Side-chain replacements in a minibinder against a bacterial phosphatase

The target was a phosphatase from a Deltaproteobacteria bacterium.

Target sequence: MRVPALVTRRPLEVLCDFDGTIARVDTVDLLLERLADSRWRTLEDAWVRGEIDSRACMAGQVALLRGGWPAIERVLAEVDLDPTFARFVAWCRAAEIVLRVASEGIDRVICHLLARSRIVVDDVWASTLVEEDGGALALRFPAIRRTRCGAPFCKCALFPRRSHRPVRVLIGDGRSDFCAAGYADVVFASSKLAIHCQQHDIPFVPFEDFGAVARVLHQRLPLVTSAFEPASSAS

Starting binder sequence: MKLENKFLQALYQLESAKKDDDPEFAKEILKLLKKVLKEEKDKDNKKEAKKLIKEVKAIIIKGWKKIDEKIEEYVKEFKKK

Backbone model:
């Protein structure tokens, strides 16, 4: 395991993926499986074949969801979050680490699941679920200008461009994180992202949970004291 | 309504805090809103943020009032025995 050297006492900013990283499942896929007209698979196949892009696919799939937010909420009750994440958020707050969740999923879904565990993060960047007349659902995609990679949409744009002041930490598991991994100072990667980083010689730290992430970051933050640990036993 | 993305987490999570009368969660939402308000420059967004802050503060007060009432009920029941 290789941990890139952290330079000095600069602030840390964490960009963390949601589906497959904080949540144990892909929440959009789950909603489509449970609530969408089966035509959503036709759109998926068209996307895989390159006939439509990912945003067009997702917009079309979301329009096929039935039952509105109440049905979505019922399905989301089945979703588990990594049990170490709430404590990680509290640790980041105590350490003055900015923690942003960035996802190609749905902001209301993410915020609902975080609220269930009483988690408040510094920012949630994702597509916005819109209810239209007649109860149909649609998406409003976030606008991104001036990505680092030149693509019209990429998480790499969320990292501070001109500043060397924040140490940029990426935590993720999947394809949506591939580009951002090349622009991060520190990468915690699992699953497909770990394979990608290995194949492209991008230094990364594998992780199983957020406790492991916190321990590695703690080693590189000499001002973080034991006072930032979870509450110890009452003695 | 169209608060920008900066306030959407607070707006979505306020529903949960209000439904459950959860003053501790509402306090965390309040901290987020105050931080966002400090950075906000648009006059209309500032007005909406202040409106949300007022609503969150009301939830905090109501939630603690409910907790205090429940404690008084338990004390009364205990003293009857």
């Amino acid at each position: 395991m290789r941990v890139p050297a952290l330079v000095t006492r600069r602030p840390l900013e964490v960009l963390c993926d949601f589906d497959g990283t904080i949540a144990r499942v892909d929440t959009v896929d789950l909603l489509l499986e449970r609530l969408a007209d089966s035509r959503w698979r036709t759109l998926e196949d068209a996307w895989v074949r390159g006939e439509i892009d990912s945003r067009a696919c997702m917009a079309g799939q979301v329009a096929l969801l039935r039952g509105g937010w109440p049905a979505i909420e019922r399905v989301l009750a089945e979703v588990d979050l990594d049990p170490t994440f709430a404590r990680f958020v509290a640790w980041c707050r105590a350490a003055e680490i900015v923690l942003r969740v960035a996802s190609e999923g749905i902001d209301r879904v993410i915020c609902h699941l975080l609220a269930r565990s009483r988690i408040v993060v510094d920012d949630v960047w994702a597509s916005t679920l819109v209810e239209e007349d007649g109860g149909a659902l649609a998406l409003r995609f976030p606008a991104i200008r001036r990505t680092r990679c030149g693509a019209p949409f990429c998480k790499c744009a969320l990292f501070p461009r001109r500043s060397h002041r924040p140490v940029r930490v990426l935590i993720g598991d999947g394809r949506s994180d591939f580009c951002a991994a090349g622009y991060a100072d520190v990468v915690f990667a699992s699953s497909k992202l770990a394979i990608h980083c290995q194949q492209h010689d991008i230094p990364f730290v594998p992780f199983e949970d957020f406790g492991a992430v916190a321990r590695v970051l703690h080693q590189r933050l000499p001002l973080v004291t034991s006072a930032f640990e979870p509450a110890s036993s009452a003695s | 309504m169209k608060l920008e993305n900066k306030f959407l987490q607070a707006l979505y999570q306020l529903e949960s805090a209000k439904k459950d009368d959860d003053p501790e969660f509402a306090k965390e939402i309040l901290k987020l809103l105050k931080k966002v308000l400090k950075e906000e420059k648009d006059k209309d967004n500032k007005k909406e943020a202040k409106k949300l802050i007022k609503e969150v503060k009301a939830i905090i007060i109501k939630g603690w009032k409910k907790i205090d009432e429940k404690i008084e009920e338990y004390v009364k029941e205990f003293k009857k025995k």

All structures and binding effects described here were computed, not measured.

1. The first round combined Q9->V, Y12->H and F25->W, and predicted binding was much weaker. Binder Q9 and Y12 had hydrogen-bonded to the target's V121 backbone and D107, respectively, while F25 lay against target A115, R118 and V120. The variant could not be placed reliably, perhaps because valine cannot hydrogen-bond through its side chain and histidine has less reach than tyrosine.

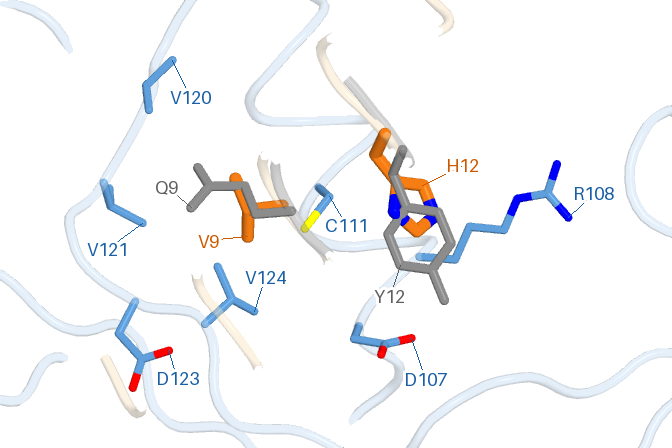
Q9->V and Y12->H overlaid on the earlier pose near target D107, C111 and V121, with old side chains gray, new ones orange and target residues blue. Only one of the repeated predictions is pictured each time, with dashes for its possible hydrogen bonds; the text follows the consensus of the predictions, so the two can differ.

2. With L8->I and Y12->R, the modelled interaction got weaker. Binder L8 had only grazed the target, whereas Y12 rested against target D107, R108 and C111. The new position was uncertain, but arginine would replace a flat ring with a positive charge near R108.

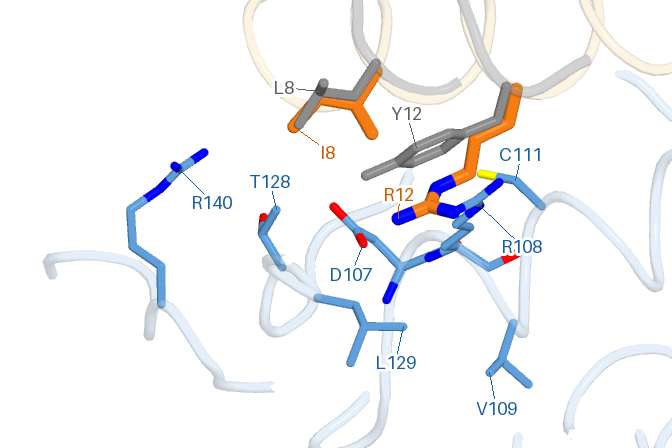
Y12->R and L8->I overlaid on the earlier pose beside target D107, R108 and T128.

3. Q13->N with E15->K was expected to give a much weaker binder. Binder Q13 had hydrogen-bonded to the backbone of target C111 and I119, and E15 had paired with target R108. No dependable pose emerged; asparagine may have fallen short, and lysine may have repelled the arginine.

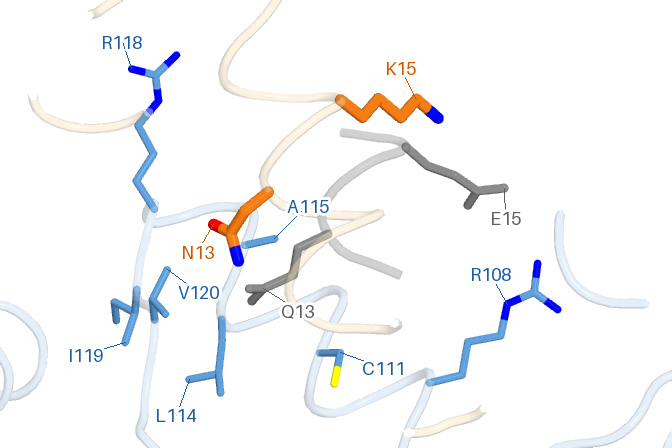
Q13->N and E15->K near target R108, C111 and I119.

4. The replacements E15->L and F25->I were computed to be unfavorable and left the binding mode unresolved. Leucine could not maintain the salt bridge to target R108, and isoleucine probably covered target A115, R118 and V120 less well than an aromatic ring.

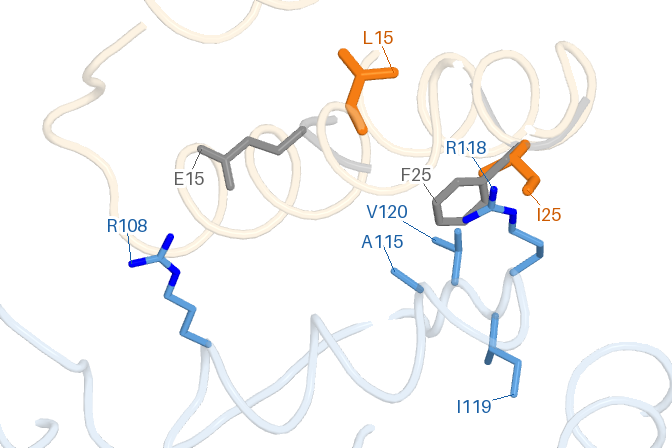
F25->I and E15->L overlaid on the earlier pose by target R108, A115 and V120.

5. Predicted binding was stronger with S16->Y and E77->I, and this variant became the running best. Binder S16 had hydrogen-bonded to target R118; tyrosine instead hydrogen-bonded to target H112 and lay against H112 and A115. Position 77, in the binder's third helix, made no lasting target contact either way. The added ring was thus the likelier cause, although it was not tested alone.

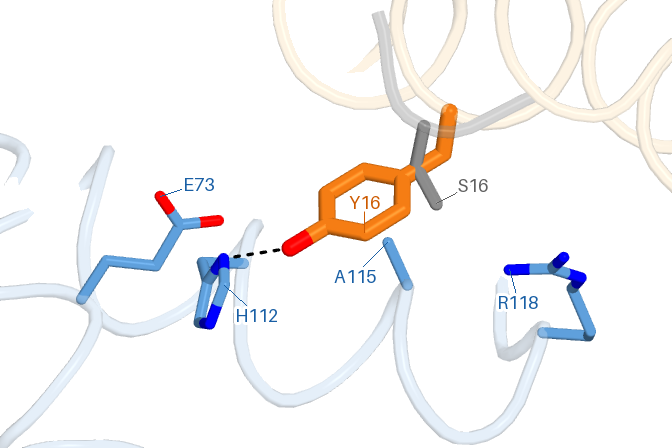
S16->Y among target E73, H112, A115 and R118.

6. Q9->W and Y12->D were expected to hurt greatly, and the variant found no settled position. Tryptophan may have been too bulky for glutamine's place against target C111 and V124. Aspartate removed the tyrosine ring and would bring a like charge toward target D107.

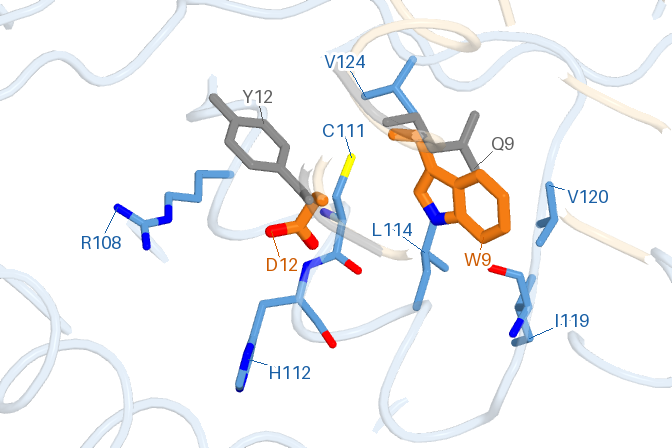
Q9->W and Y12->D overlaid on the earlier pose near target R108, C111 and V124.

7. After M1->S and K2->S the modelled interaction got stronger, so both were carried forward. Neither original residue had engaged the target steadily, and S2 only brushed target D123. Nearby, however, binder E4 gained a salt bridge to target R140, N5 met target V124, and K6 hydrogen-bonded to the target's D122 backbone. The smaller side chains may have let the start of the first helix settle closer.

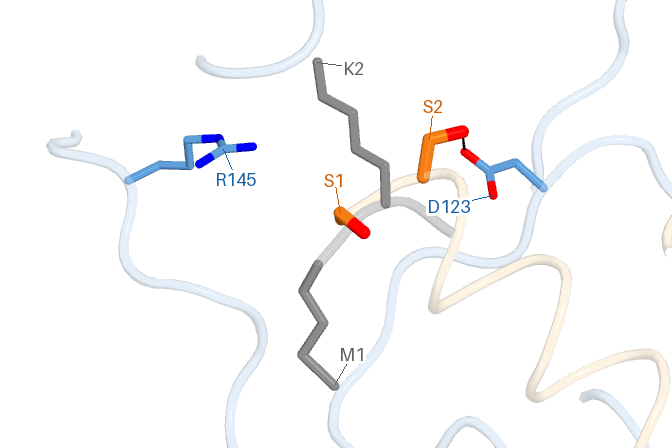
K2->S and M1->S with target D123 and R145.

8. The combination of Q13->M, Y16->D and E28->G was computed to be highly unfavorable. It removed the binder's Q13 amide, the Y16 ring against target H112 and A115, and the E28 carboxylate paired with target R93. With the resulting pose in doubt, the cost could not be apportioned.

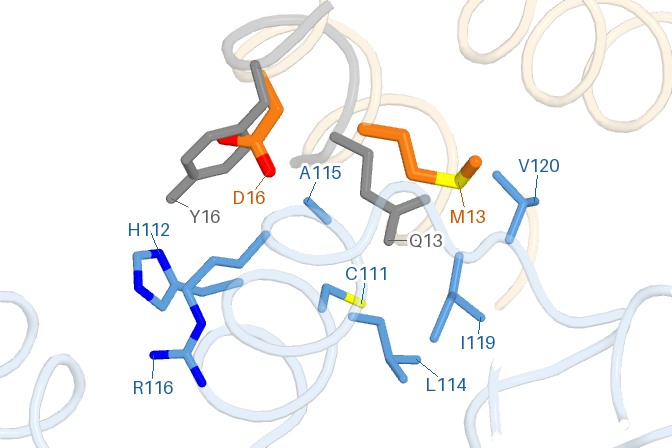
Q13->M and Y16->D overlaid on the earlier pose near target C111, H112 and A115.

9. For E4->Q with F25->D, predicted binding was far weaker. Glutamine lacked the charge for the salt bridge to target R140, and aspartate would set a charge against the nonpolar target residues A115 and V120. Either could explain why no clear arrangement was found.

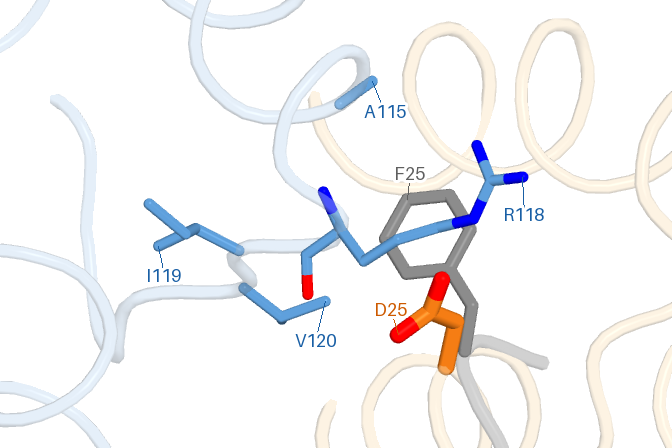
F25->D overlaid on the earlier pose beside target A115, R118 and V120.

10. A10->V and A58->S produced what was expected to be a much weaker binder, with no trustworthy pose. Neither alanine, in the binder's first and third helices, had been in steady contact with the target, so contacts did not explain the result. The binder's own fold may have been disturbed.

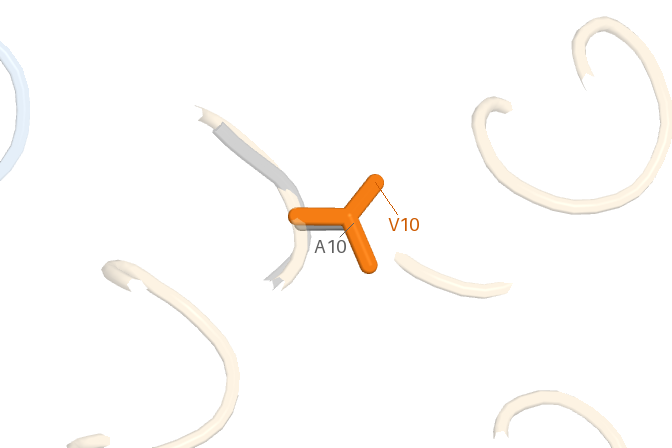
A10->V, with no target residue near enough to be drawn.

11. When E4->P, Y16->H and E28->W were introduced, the modelled interaction got much weaker and its geometry became uncertain. The binder lost the carboxylates that had paired with target R140 and R93, and offered target H112 a smaller ring. Proline may also have distorted the first helix.

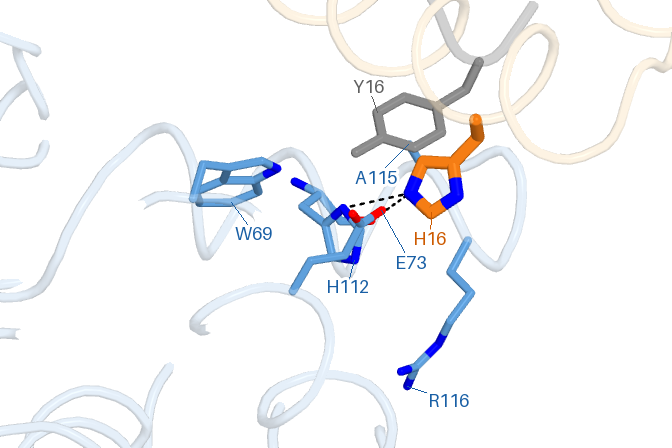
Y16->H near target E73, H112 and A115.

12. E28->Q, L32->F and D44->G together were expected to help, giving a new running best. In the binder's second helix, Q28 traded the salt bridge with target R93 for a hydrogen bond to the R118 backbone and stayed against V120. F32 extended leucine's contact with target V120 to D122, while position 44 remained without steady contact. Binder K19 also gained a salt bridge to target E73, and K6 lost its backbone hydrogen bond. Fuller coverage around V120 plausibly contributed, though no replacement was isolated.

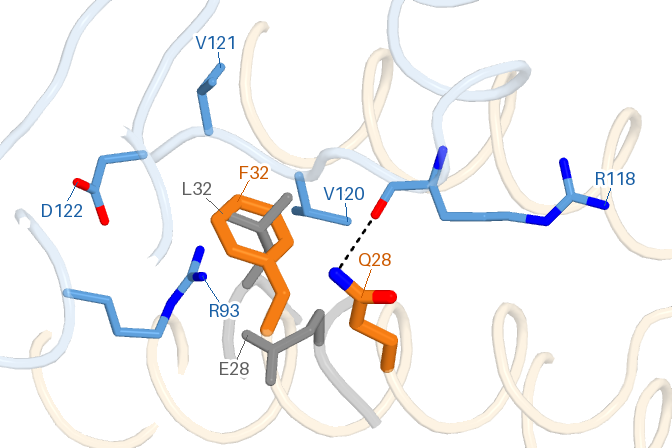
L32->F and E28->Q with target R93, R118, V120 and D122.

13. N5->V with L8->K made predicted binding much weaker. Binder N5 had lightly touched target D123, V124 and W125, and L8 had skirted target D107, T128 and R140. Such marginal contacts explained little, and the variant could not be positioned with confidence.

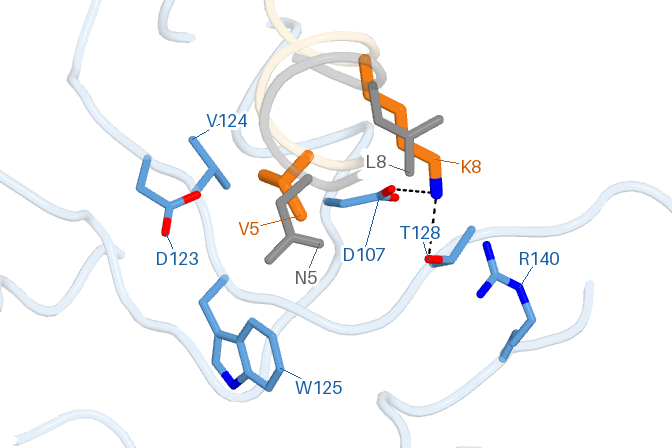
L8->K and N5->V near target D107, V124 and R140.

14. N5->V and L8->K, now joined by N45->A, were again computed to be strongly unfavorable. Position 45, in the binder's third helix, had no lasting target contact, and changing it did not restore a credible pose.

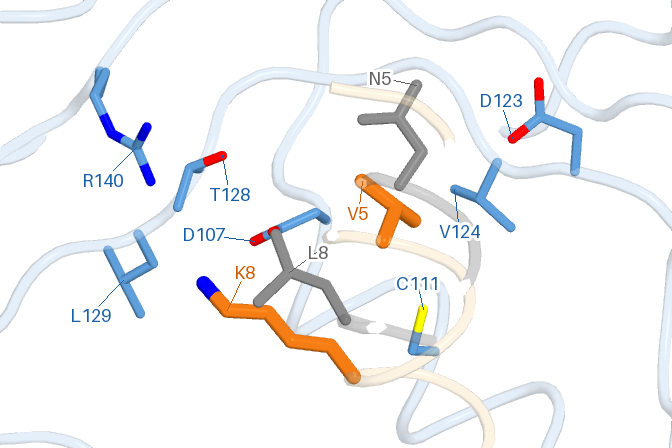
N5->V and L8->K beside target D107, V124 and T128.

15. A far weaker binder was expected from Q9->K, F25->Y and F32->Y. Lysine would place a charge against target C111 and V124, and both tyrosines would add hydroxyls near target V120. These largely nonpolar surroundings may have suited neither change, although the pose was too uncertain to tell.

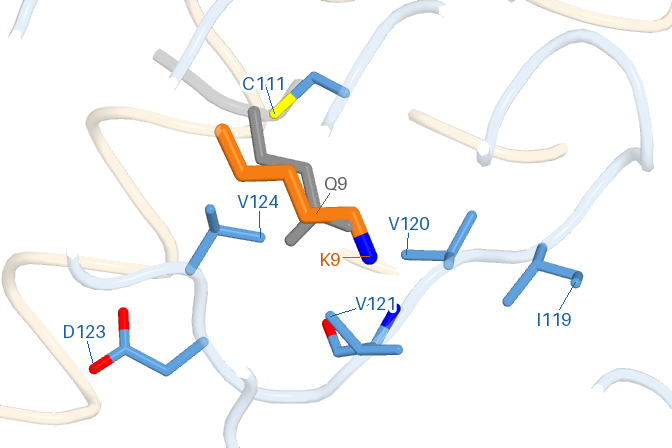
Q9->K overlaid on the earlier pose near target C111, V121 and V124.

16. With N5->V and N45->A, the modelled interaction got much weaker. V5 pressed against target D107 and V124, binder L8 met target D107 and C111, and S2 hydrogen-bonded to target D123. Meanwhile binder Y12 lost both its hydrogen bond and its packing with D107, and Q9 left C111. Valine, shared with rounds 13 and 14, may have shifted the helix at the expense of more valuable contacts.

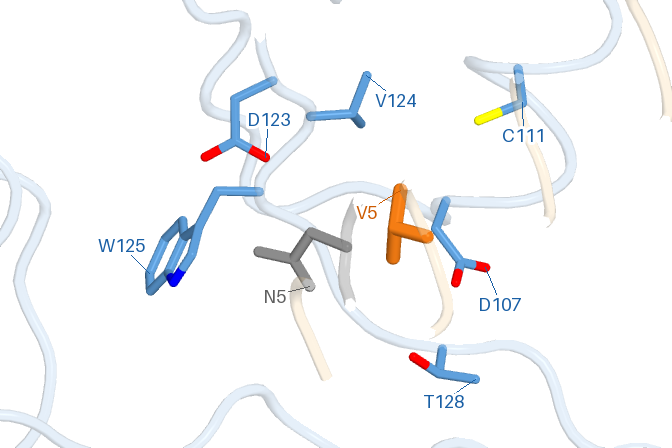
N5->V among target D107, C111 and V124.

The overall best was the design from round 12, carrying M1->S, K2->S, S16->Y, E28->Q, L32->F, D44->G and E77->I. Its predicted binding was much stronger than that of the starting design, and its interface was modelled with confidence.

Final binder sequence: SSLENKFLQALYQLEYAKKDDDPEFAKQILKFLKKVLKEEKDKGNKKEAKKLIKEVKAIIIKGWKKIDEKIEEYVKIFKKK

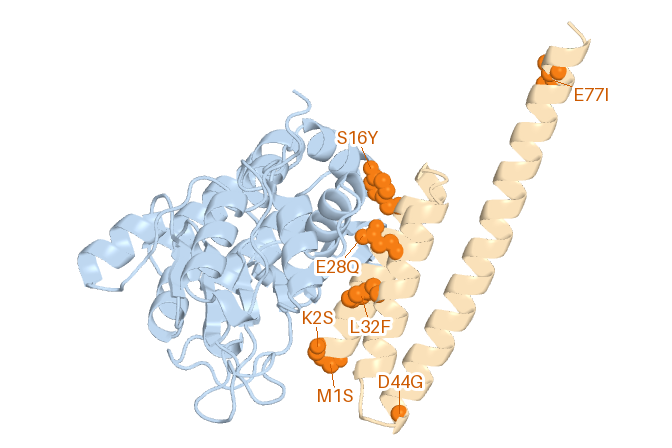
The final complex, with the target pale blue, the binder pale orange and side chains that differ from the start as orange spheres.

The predictions favored an interface carried by the binder's first two helices. In the first, glutamines at 9 and 13 reached target backbone at V121, C111 and I119, Y12 engaged target D107, R108 and C111, and Y16 ended up covering target H112, A115 and R116. In the second, F25, Q28 and F32 supplied two nonpolar rings and an amide around target V120. Complementary charges lined the edges: binder E4 with target R140, D20 and D22 with R118, K19 with E73, and K35 with D122. Small residues at binder positions 1 and 2 were also favored.

The predictions disfavored variants that replaced Q9, Y12, Q13 or F25, removed the charge at E4 or E15, put valine at 5, or altered A10 and A58 together. Because every round combined replacements, these preferences held more firmly for the combinations than for any single position.